# Editing an antibody against an MmcQ/YjbR family protein

The surface this antibody Fv covers is built mainly from two helices, one rich in arginine and the other carrying acidic and aromatic side chains. It belongs to an MmcQ/YjbR family DNA-binding protein from Actinomycetes. Every structure and binding effect described here is computed, not measured.

Target sequence: MTLTGARIQRTARRTATGLPDVSHDRPFTPKLDVYKTAGKVFLIVTDAPDEPADQIITVKCEPEQGGSLRMRYESIVPGRYLSKAHWISVGAGPDITADLIEYLVSHSYDLVHGPPPKDASLSQGIR

Starting design: VH: EVQLVQSGAEVKKPGESLKISCKGSGYNFEYSWIGWVRQMPGKGLEWMGIIYPHRSIIRYSPSFQGQVTISADKSITTAYLQWSSLKASDTAMYYCARYDYSYGYQYWGQGTLVTVSS VL: DIVMTQTPLSSPVTLGQPASISCRSSQSLVDSGGDNLLSWLQQRPGQPPRLLIYDATDRASGVPDRFSGSGAGTDFTLKISRVEAEDVGVYYCMQTLRYPFTFGGGTKVEIK

Predicted starting complex, target first:
């Protein structure tokens, strides 16, 4: 089921806040809700309540993967606010699913925060 | 198509160990939360805990913390629920369910019946 | 922990008549984005739970429009506009705002 812009943003916010060491505020303008981990931006949510075409998210991505995503998905474009080589913006469009959004946000987090521990099952078992 | 397939029914004695499984397919297992729910005979649903395989984030209900172990193996897209020493009160149906931030608990396994008796 | 209280415990209903199930939470279920993180599940006899409603009001895929959810904050309602034989089962509300996630005690819908 294809998500609306509002649902894309909701999914992205919930994904981001479910990850460790995440904060967010609006340091530049009230329109942009900026999510950070380790002091670095990994997700921007653009408030556009009256303009559905502007209800987007912006996430970090490797340049090659970003190129592939932009070729595959009509509504994935170069990042609106940051380096166009390393950021993509995602709005409502064909094949934009909740699974894709959750992956893209988590992957952006990995690029900024660092990858998960390789031996994750041992790490969680020690809790 | 999203599917969660659980391991088969178990008949055990008190004090024995047990590990039951939930294999996910048709979605990105690594980047999805998977939870465990207990239903004792004739009773309601109880949330046991949840795991996010990608970063191995686990949350337990306080009622189950220290009583069970939740884990996952990304390479075979399988989540586990494990007891080191079963009690008769562990007799129940156990469900796994996939949680996503858009729809919540949309996909459920078929359940694993665990019977613990002397 | 957020306590979820369902009423009634049992709802015998004549076929074709409406049913209404109430769920009350001990704390507001509104998240930082303004959404109510309340789900309704159906469990038919001998089956796993099935998602009916998410975010208090939104029907899950494949759920008939005779099911509707309403409410906000701490008071929520599931309505079945015309009960059919296949609607027999136990209905649960569930919150996913704060860990531990918690269920209501369940409401049995049955045909009288």

Numbering is sequential along each chain. Binder residues are marked VH or VL, and unmarked residues are the target's. Each candidate is made from the parent, the best design so far, and its edits are dropped unless stated otherwise.

At the start, VL aspartates pair with Arg7, Arg10 and Arg14 on the basic helix. The first two VH loops meet the acidic helix between Tyr103 and Asp110, and the third spans both helices.

## The two helices

Problem: Would editing VH Tyr31 to Phe make predicted binding worse or better?

Solution: Far worse. The tyrosine rests against Tyr103 and Ser106, while the phenylalanine version cannot be placed reliably on the target. Only a hydroxyl is removed, which suggests that this polar group matters.

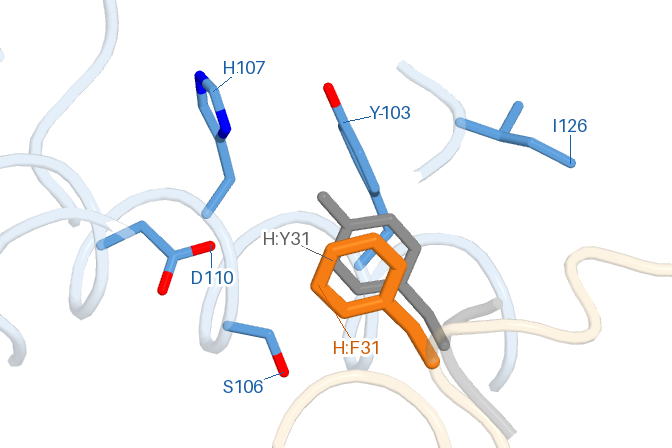
VH Tyr31 to Phe near Tyr103, Ser106 and Asp110, with the old side chain gray, the new one orange and target residues blue. These views use one predicted model apiece and draw its polar contacts as dashes; a bond that most other predictions lack is treated as absent in the text.

Problem: After VH Asp100 to Ser, does predicted binding go down?

Solution: No, it goes up, and the edit is kept. Aspartate sits close to the likewise negative Glu102, whereas serine hydrogen-bonds to it. Relief of that repulsion probably explains the gain.

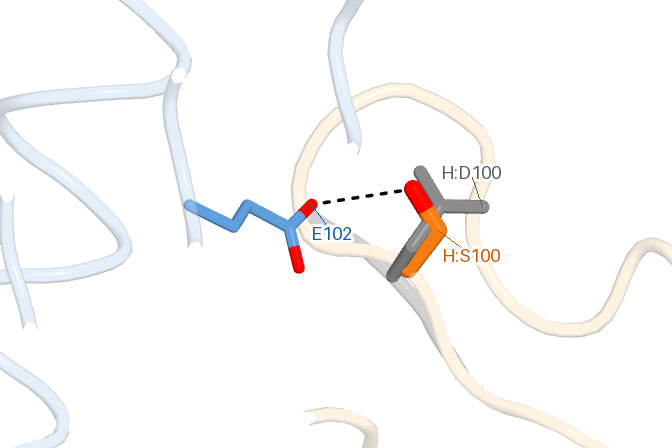
VH Asp100 to Ser beside Glu102.

Problem: Does VL Gly33 to Phe undermine what the parent does well?

Solution: No, predicted binding keeps pace. Glycine has no steady contact, and the new ring lies against Arg13, apparently adding little by itself.

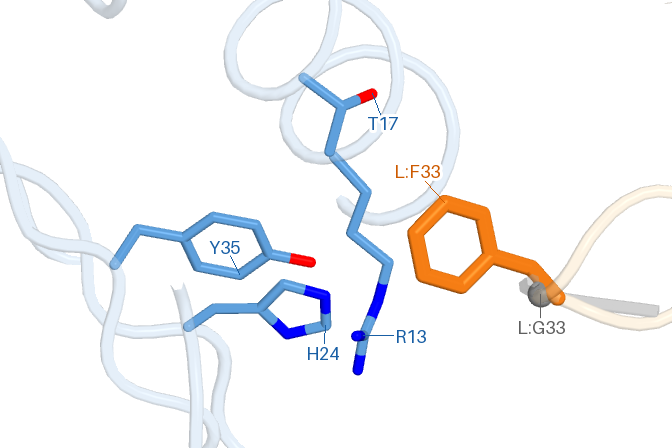
VL Gly33 to Phe near Arg13 and Thr17.

## Around the second VH loop

Problem: Is VH Arg59 to Gly expected to bind worse or better?

Solution: Worse. Arginine has no steady contact here, and glycine only grazes Leu122. The binder shifts, gaining other Leu122 contacts but losing VH His54 packing against Pro116 and a salt bridge between VL Asp55 and Arg7. Glycine's flexibility may unsettle the loop.

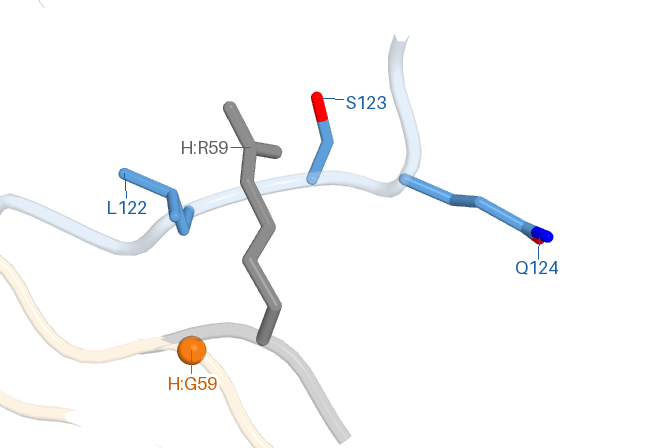
VH Arg59 to Gly near Leu122, Ser123 and Gln124.

Problem: With VH Trp33 to Gln, VH His54 to Lys and VL Gly33 to Phe together, does modelled binding fall?

Solution: No, it rises, and all three carry forward. VH Gln33 loses tryptophan's faint touch on Gly18, VH Lys54 meets Asp110 without histidine's hydrogen bond, and VL Phe33 covers Arg13 and Thr17. As the binder shifts, VH Tyr31 gains His107 packing and an Asp110 hydrogen bond, VH Tyr52 trades Ser106 for Leu19, and VL Asp31 releases Arg14. No single edit can take the credit.

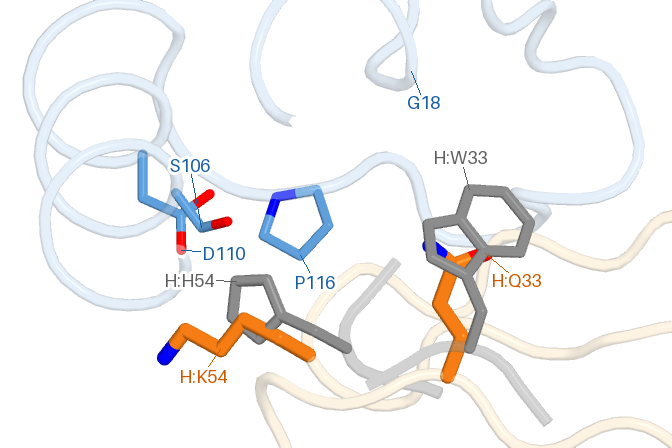
VH His54 to Lys and VH Trp33 to Gln, with Gly18, Asp110 and Pro116.

Problem: Does VH Tyr52 to Gln weaken the parent's predicted hold?

Solution: No, it stays about even. Glutamine only brushes Leu19, where the ring packs in the parent. The binder shifts, and VH Arg55 leaves Tyr109 for Leu19 and the Ser106 backbone, perhaps compensating.

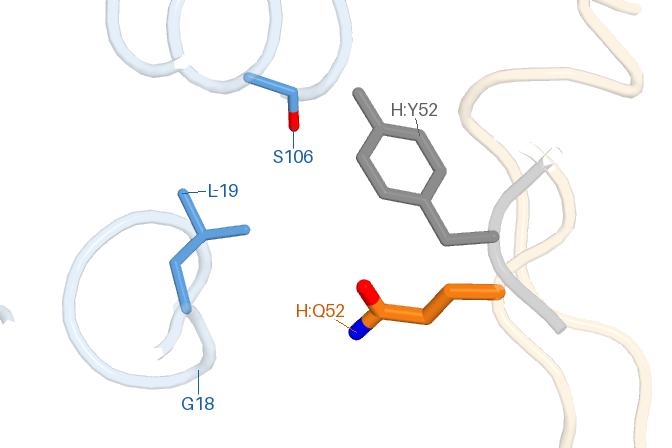
VH Tyr52 to Gln near Gly18, Leu19 and Ser106.

Problem: Would VH Tyr52 to His make computed binding worse or better?

Solution: Neither. Histidine makes no lasting contact and a few neighboring contacts lapse, but VH Arg55 again takes over Leu19. The tyrosine seems replaceable in this parent.

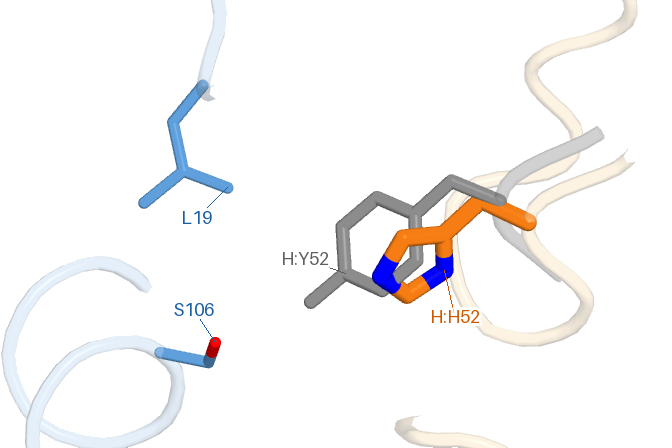
VH Tyr52 to His near Leu19 and Ser106.

## The charged patches

Problem: After VL Asp35 to Glu, does predicted binding drop?

Solution: No, it stays level. Aspartate forms salt bridges with Arg10 and Arg14, while the longer glutamate pairs only with Arg10. Keeping a negative charge near these arginines may be enough.

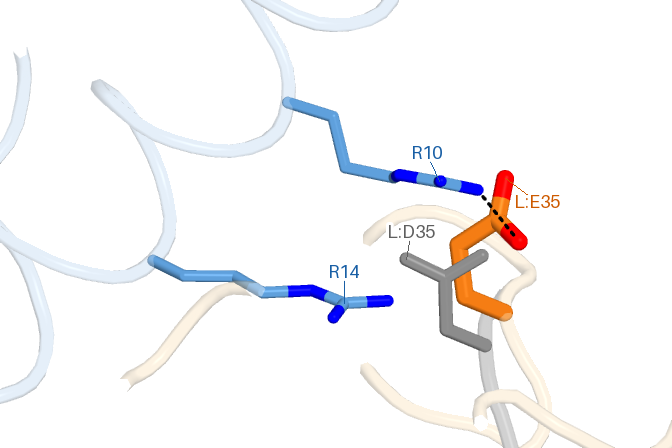
VL Asp35 to Glu beside Arg10 and Arg14.

Problem: Does VH Ser100 to His undermine the parent's modelled binding?

Solution: Yes, severely. Serine now only skims Glu102, whereas histidine presses against Ala98, Asp99 and Glu102 and hydrogen-bonds to the Ala98 backbone. However, VH Tyr101 loses its backbone hydrogen bonds to Arg14 and Glu102, and VH Tyr31 loses its bond to Asp110. The bulkier ring probably displaces more valuable interactions than it adds.

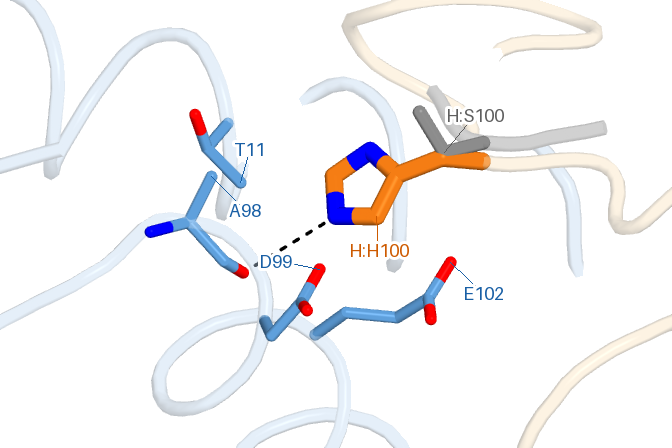
VH Ser100 to His near Ala98, Asp99 and Glu102.

## The C-terminal region and its neighbors

Problem: Would VL Phe101 to Arg leave predicted binding worse or better?

Solution: Better, and the edit is kept. Phenylalanine has no steady contact, and arginine only grazes Arg127. Elsewhere, VH Gln33 and VH Tyr52 settle against Ile126, the latter leaving Leu19, and VH Arg59 hydrogen-bonds to the Ile126 backbone. The benefit seems indirect, arising from a better seat for the target's tail.

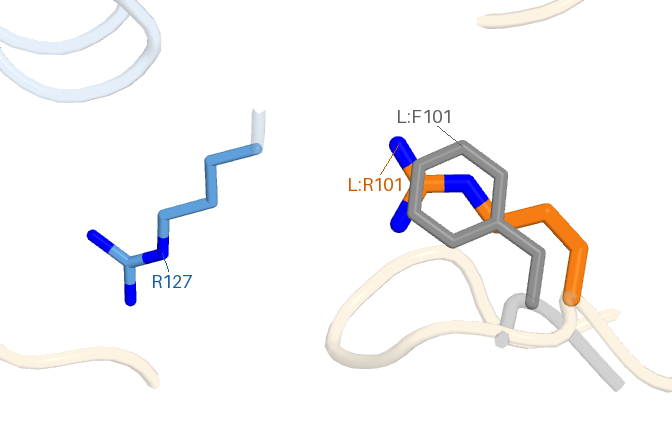
VL Phe101 to Arg near Arg127.

Problem: After VH Asn28 to Leu, VH Arg55 to Gln and VL Ser32 to Gln, does computed binding go down?

Solution: Yes, it does. VH Leu28 gains packing with Asp99 and Tyr103, and VL Gln32 gains a hydrogen bond to His24. But VH Gln55 offers only a hydrogen bond to Asp110, replacing arginine's salt bridge there and its contacts with Tyr109, His113, Gly114 and Pro116. That loss is a plausible cause, though it is not tested alone.

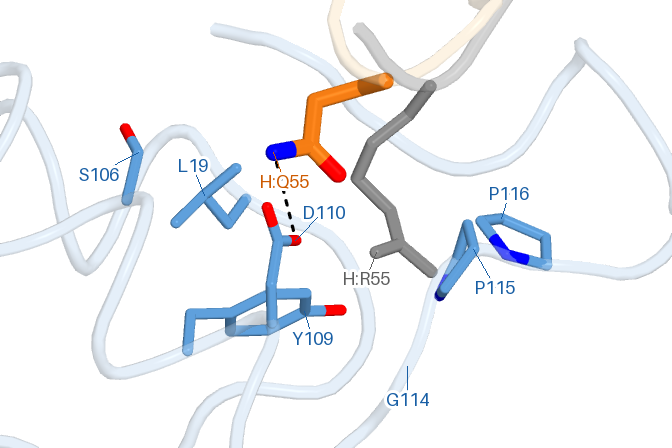
VH Arg55 to Gln near Tyr109, Asp110, Gly114 and Pro116.

Problem: Do VH Arg55 to Pro, VH Tyr101 to Leu and VL Tyr99 to Leu erode the parent's predicted binding?

Solution: Yes, greatly, and no dependable binding arrangement emerges. In the parent, VH Arg55 pairs with Asp110, VH Tyr101 touches both helices and the Arg127 backbone, and VL Tyr99 lies against Ile126 and Arg127. Losing a charge and both rings probably strips several supports at once, but the blame cannot be divided.

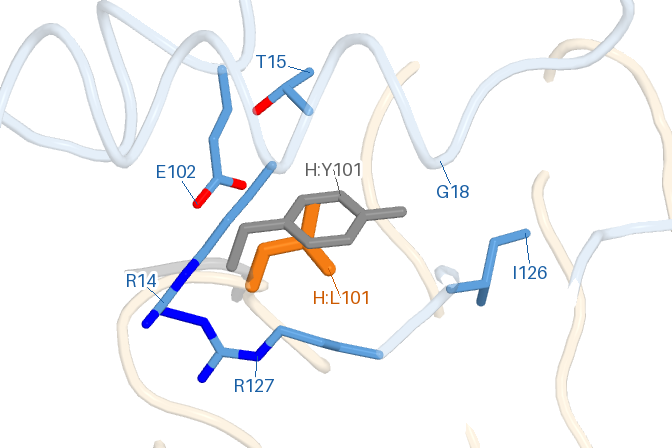
VH Tyr101 to Leu among Arg14, Thr15, Glu102 and Arg127.

Problem: Is VH Gln33 to Glu expected to bind worse or better?

Solution: Far worse. Glutamine lies against Ile126, but glutamate finds no steady partner. VH Tyr52, VH Ile57 and VH Arg59 also lose Ile126 contacts, despite gains along the helices. Since the shape hardly changes, negative charge beside this hydrophobic residue is the likely trouble.

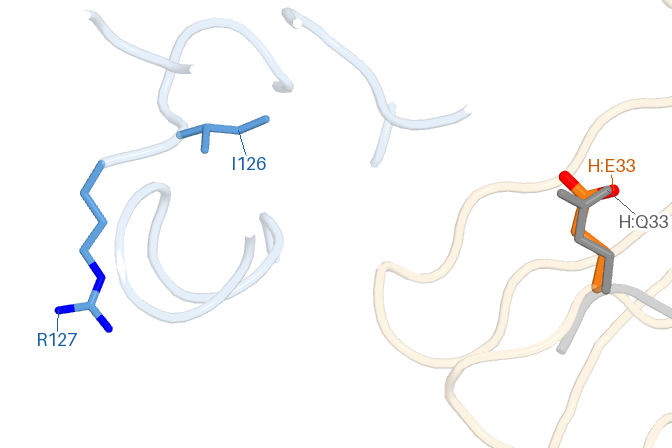
VH Gln33 to Glu near Ile126 and Arg127.

## The helix faces and their rim

Problem: With VH Asn28 to Leu, VH Lys54 to His and VL Phe33 to Tyr, does modelled binding decline?

Solution: Yes, it declines. VH Leu28 meets Tyr103 more fully, VH His54 adds a hydrogen bond to Asp110, and VL Tyr33 exchanges Thr17 packing for a hydrogen bond to Tyr35. Meanwhile, VH Tyr31 loses its bonds to His107 and Asp110. That may outweigh the gains, although the edit responsible is unknown.

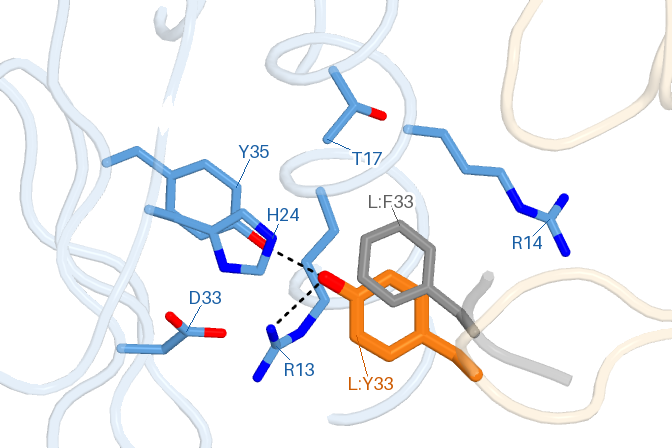
VL Phe33 to Tyr near Arg13, Thr17 and Tyr35.

Problem: Do VH Tyr31 to Leu, VH Ser102 to Gly and VH Tyr103 to Arg undermine the parent's strengths?

Solution: Yes, predicted binding is far worse, with no trustworthy placement on the target. The edits remove the VH Tyr31 hydroxyl that bonds to His107 and Asp110, the VH Ser102 hydroxyl that bonds to Thr11, and the VH Tyr103 ring against Ala98. This fits the earlier sensitivity at VH Tyr31, but any of the three could contribute.

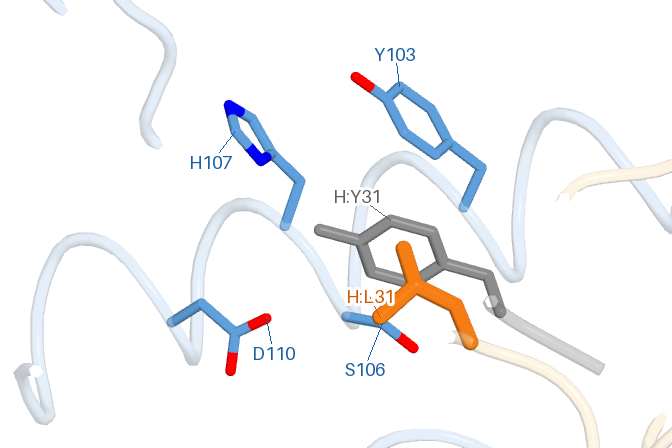
VH Tyr31 to Leu near target Tyr103, Ser106, His107 and Asp110.

Problem: Would VH Ile57 to Arg make computed binding worse or better?

Solution: Worse. Isoleucine nestles against Pro20 and Ile126, whereas arginine only skims Pro20, Ser121 and Leu122. Nearby, VH Arg55 swaps contacts with Tyr109, His113 and Gly114 for Leu19 and Ser106. This nonpolar patch appears to prefer a compact hydrophobic side chain.

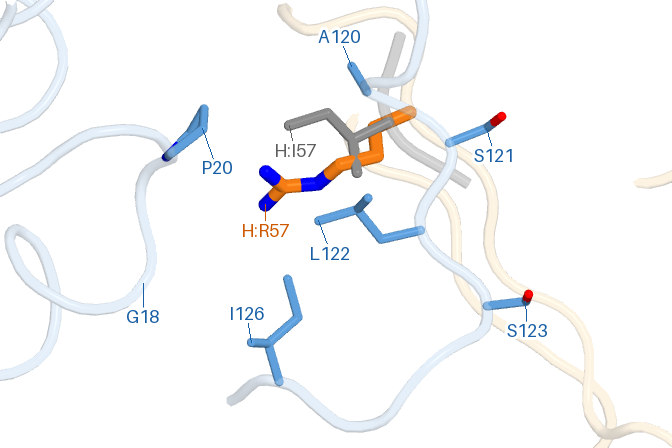
VH Ile57 to Arg near Pro20, Leu122 and Ile126.

## The whole interface

The best design carries VH Trp33 to Gln, VH His54 to Lys, VH Asp100 to Ser, VL Gly33 to Phe and VL Phe101 to Arg. It is predicted to bind far better than the start, and its interface is modelled with confidence.

Final design: VH: EVQLVQSGAEVKKPGESLKISCKGSGYNFEYSQIGWVRQMPGKGLEWMGIIYPKRSIIRYSPSFQGQVTISADKSITTAYLQWSSLKASDTAMYYCARYSYSYGYQYWGQGTLVTVSS VL: DIVMTQTPLSSPVTLGQPASISCRSSQSLVDSFGDNLLSWLQQRPGQPPRLLIYDATDRASGVPDRFSGSGAGTDFTLKISRVEAEDVGVYYCMQTLRYPRTFGGGTKVEIK

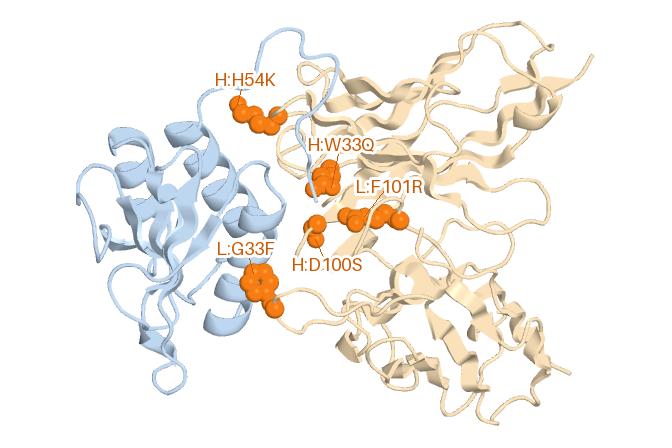
The final complex, with the target pale blue, the binder pale orange and side chains that differ from the start as orange spheres.

On the basic helix, the predictions favor a design with acidic side chains at VL positions 35, 55 and 58, facing Arg7, Arg10 and Arg14. On the acidic helix, they favor VH Tyr31 with its hydroxyl and a small, neutral residue such as VH Ser100 beside Glu102. VH Arg55 pairs with Asp110, and VH Tyr101 bridges the helices. Both look important, though neither is edited alone.

At the tail, the predictions favor neutral VH Gln33 and hydrophobic VH Ile57 around Ile126, with VH Arg59 holding its backbone and VL Arg101 nearby.

They tolerate glutamate at VL position 35 and, at least before Ile126 is engaged, glutamine or histidine at VH position 52. They disfavor negative charge at VH positions 33 and 100, bulk at VH position 100, arginine at VH position 57 and glycine at VH position 59. They also argue against adding contacts at the expense of the hydrogen bonds made by VH Tyr31, VH Arg55 and VH Tyr101.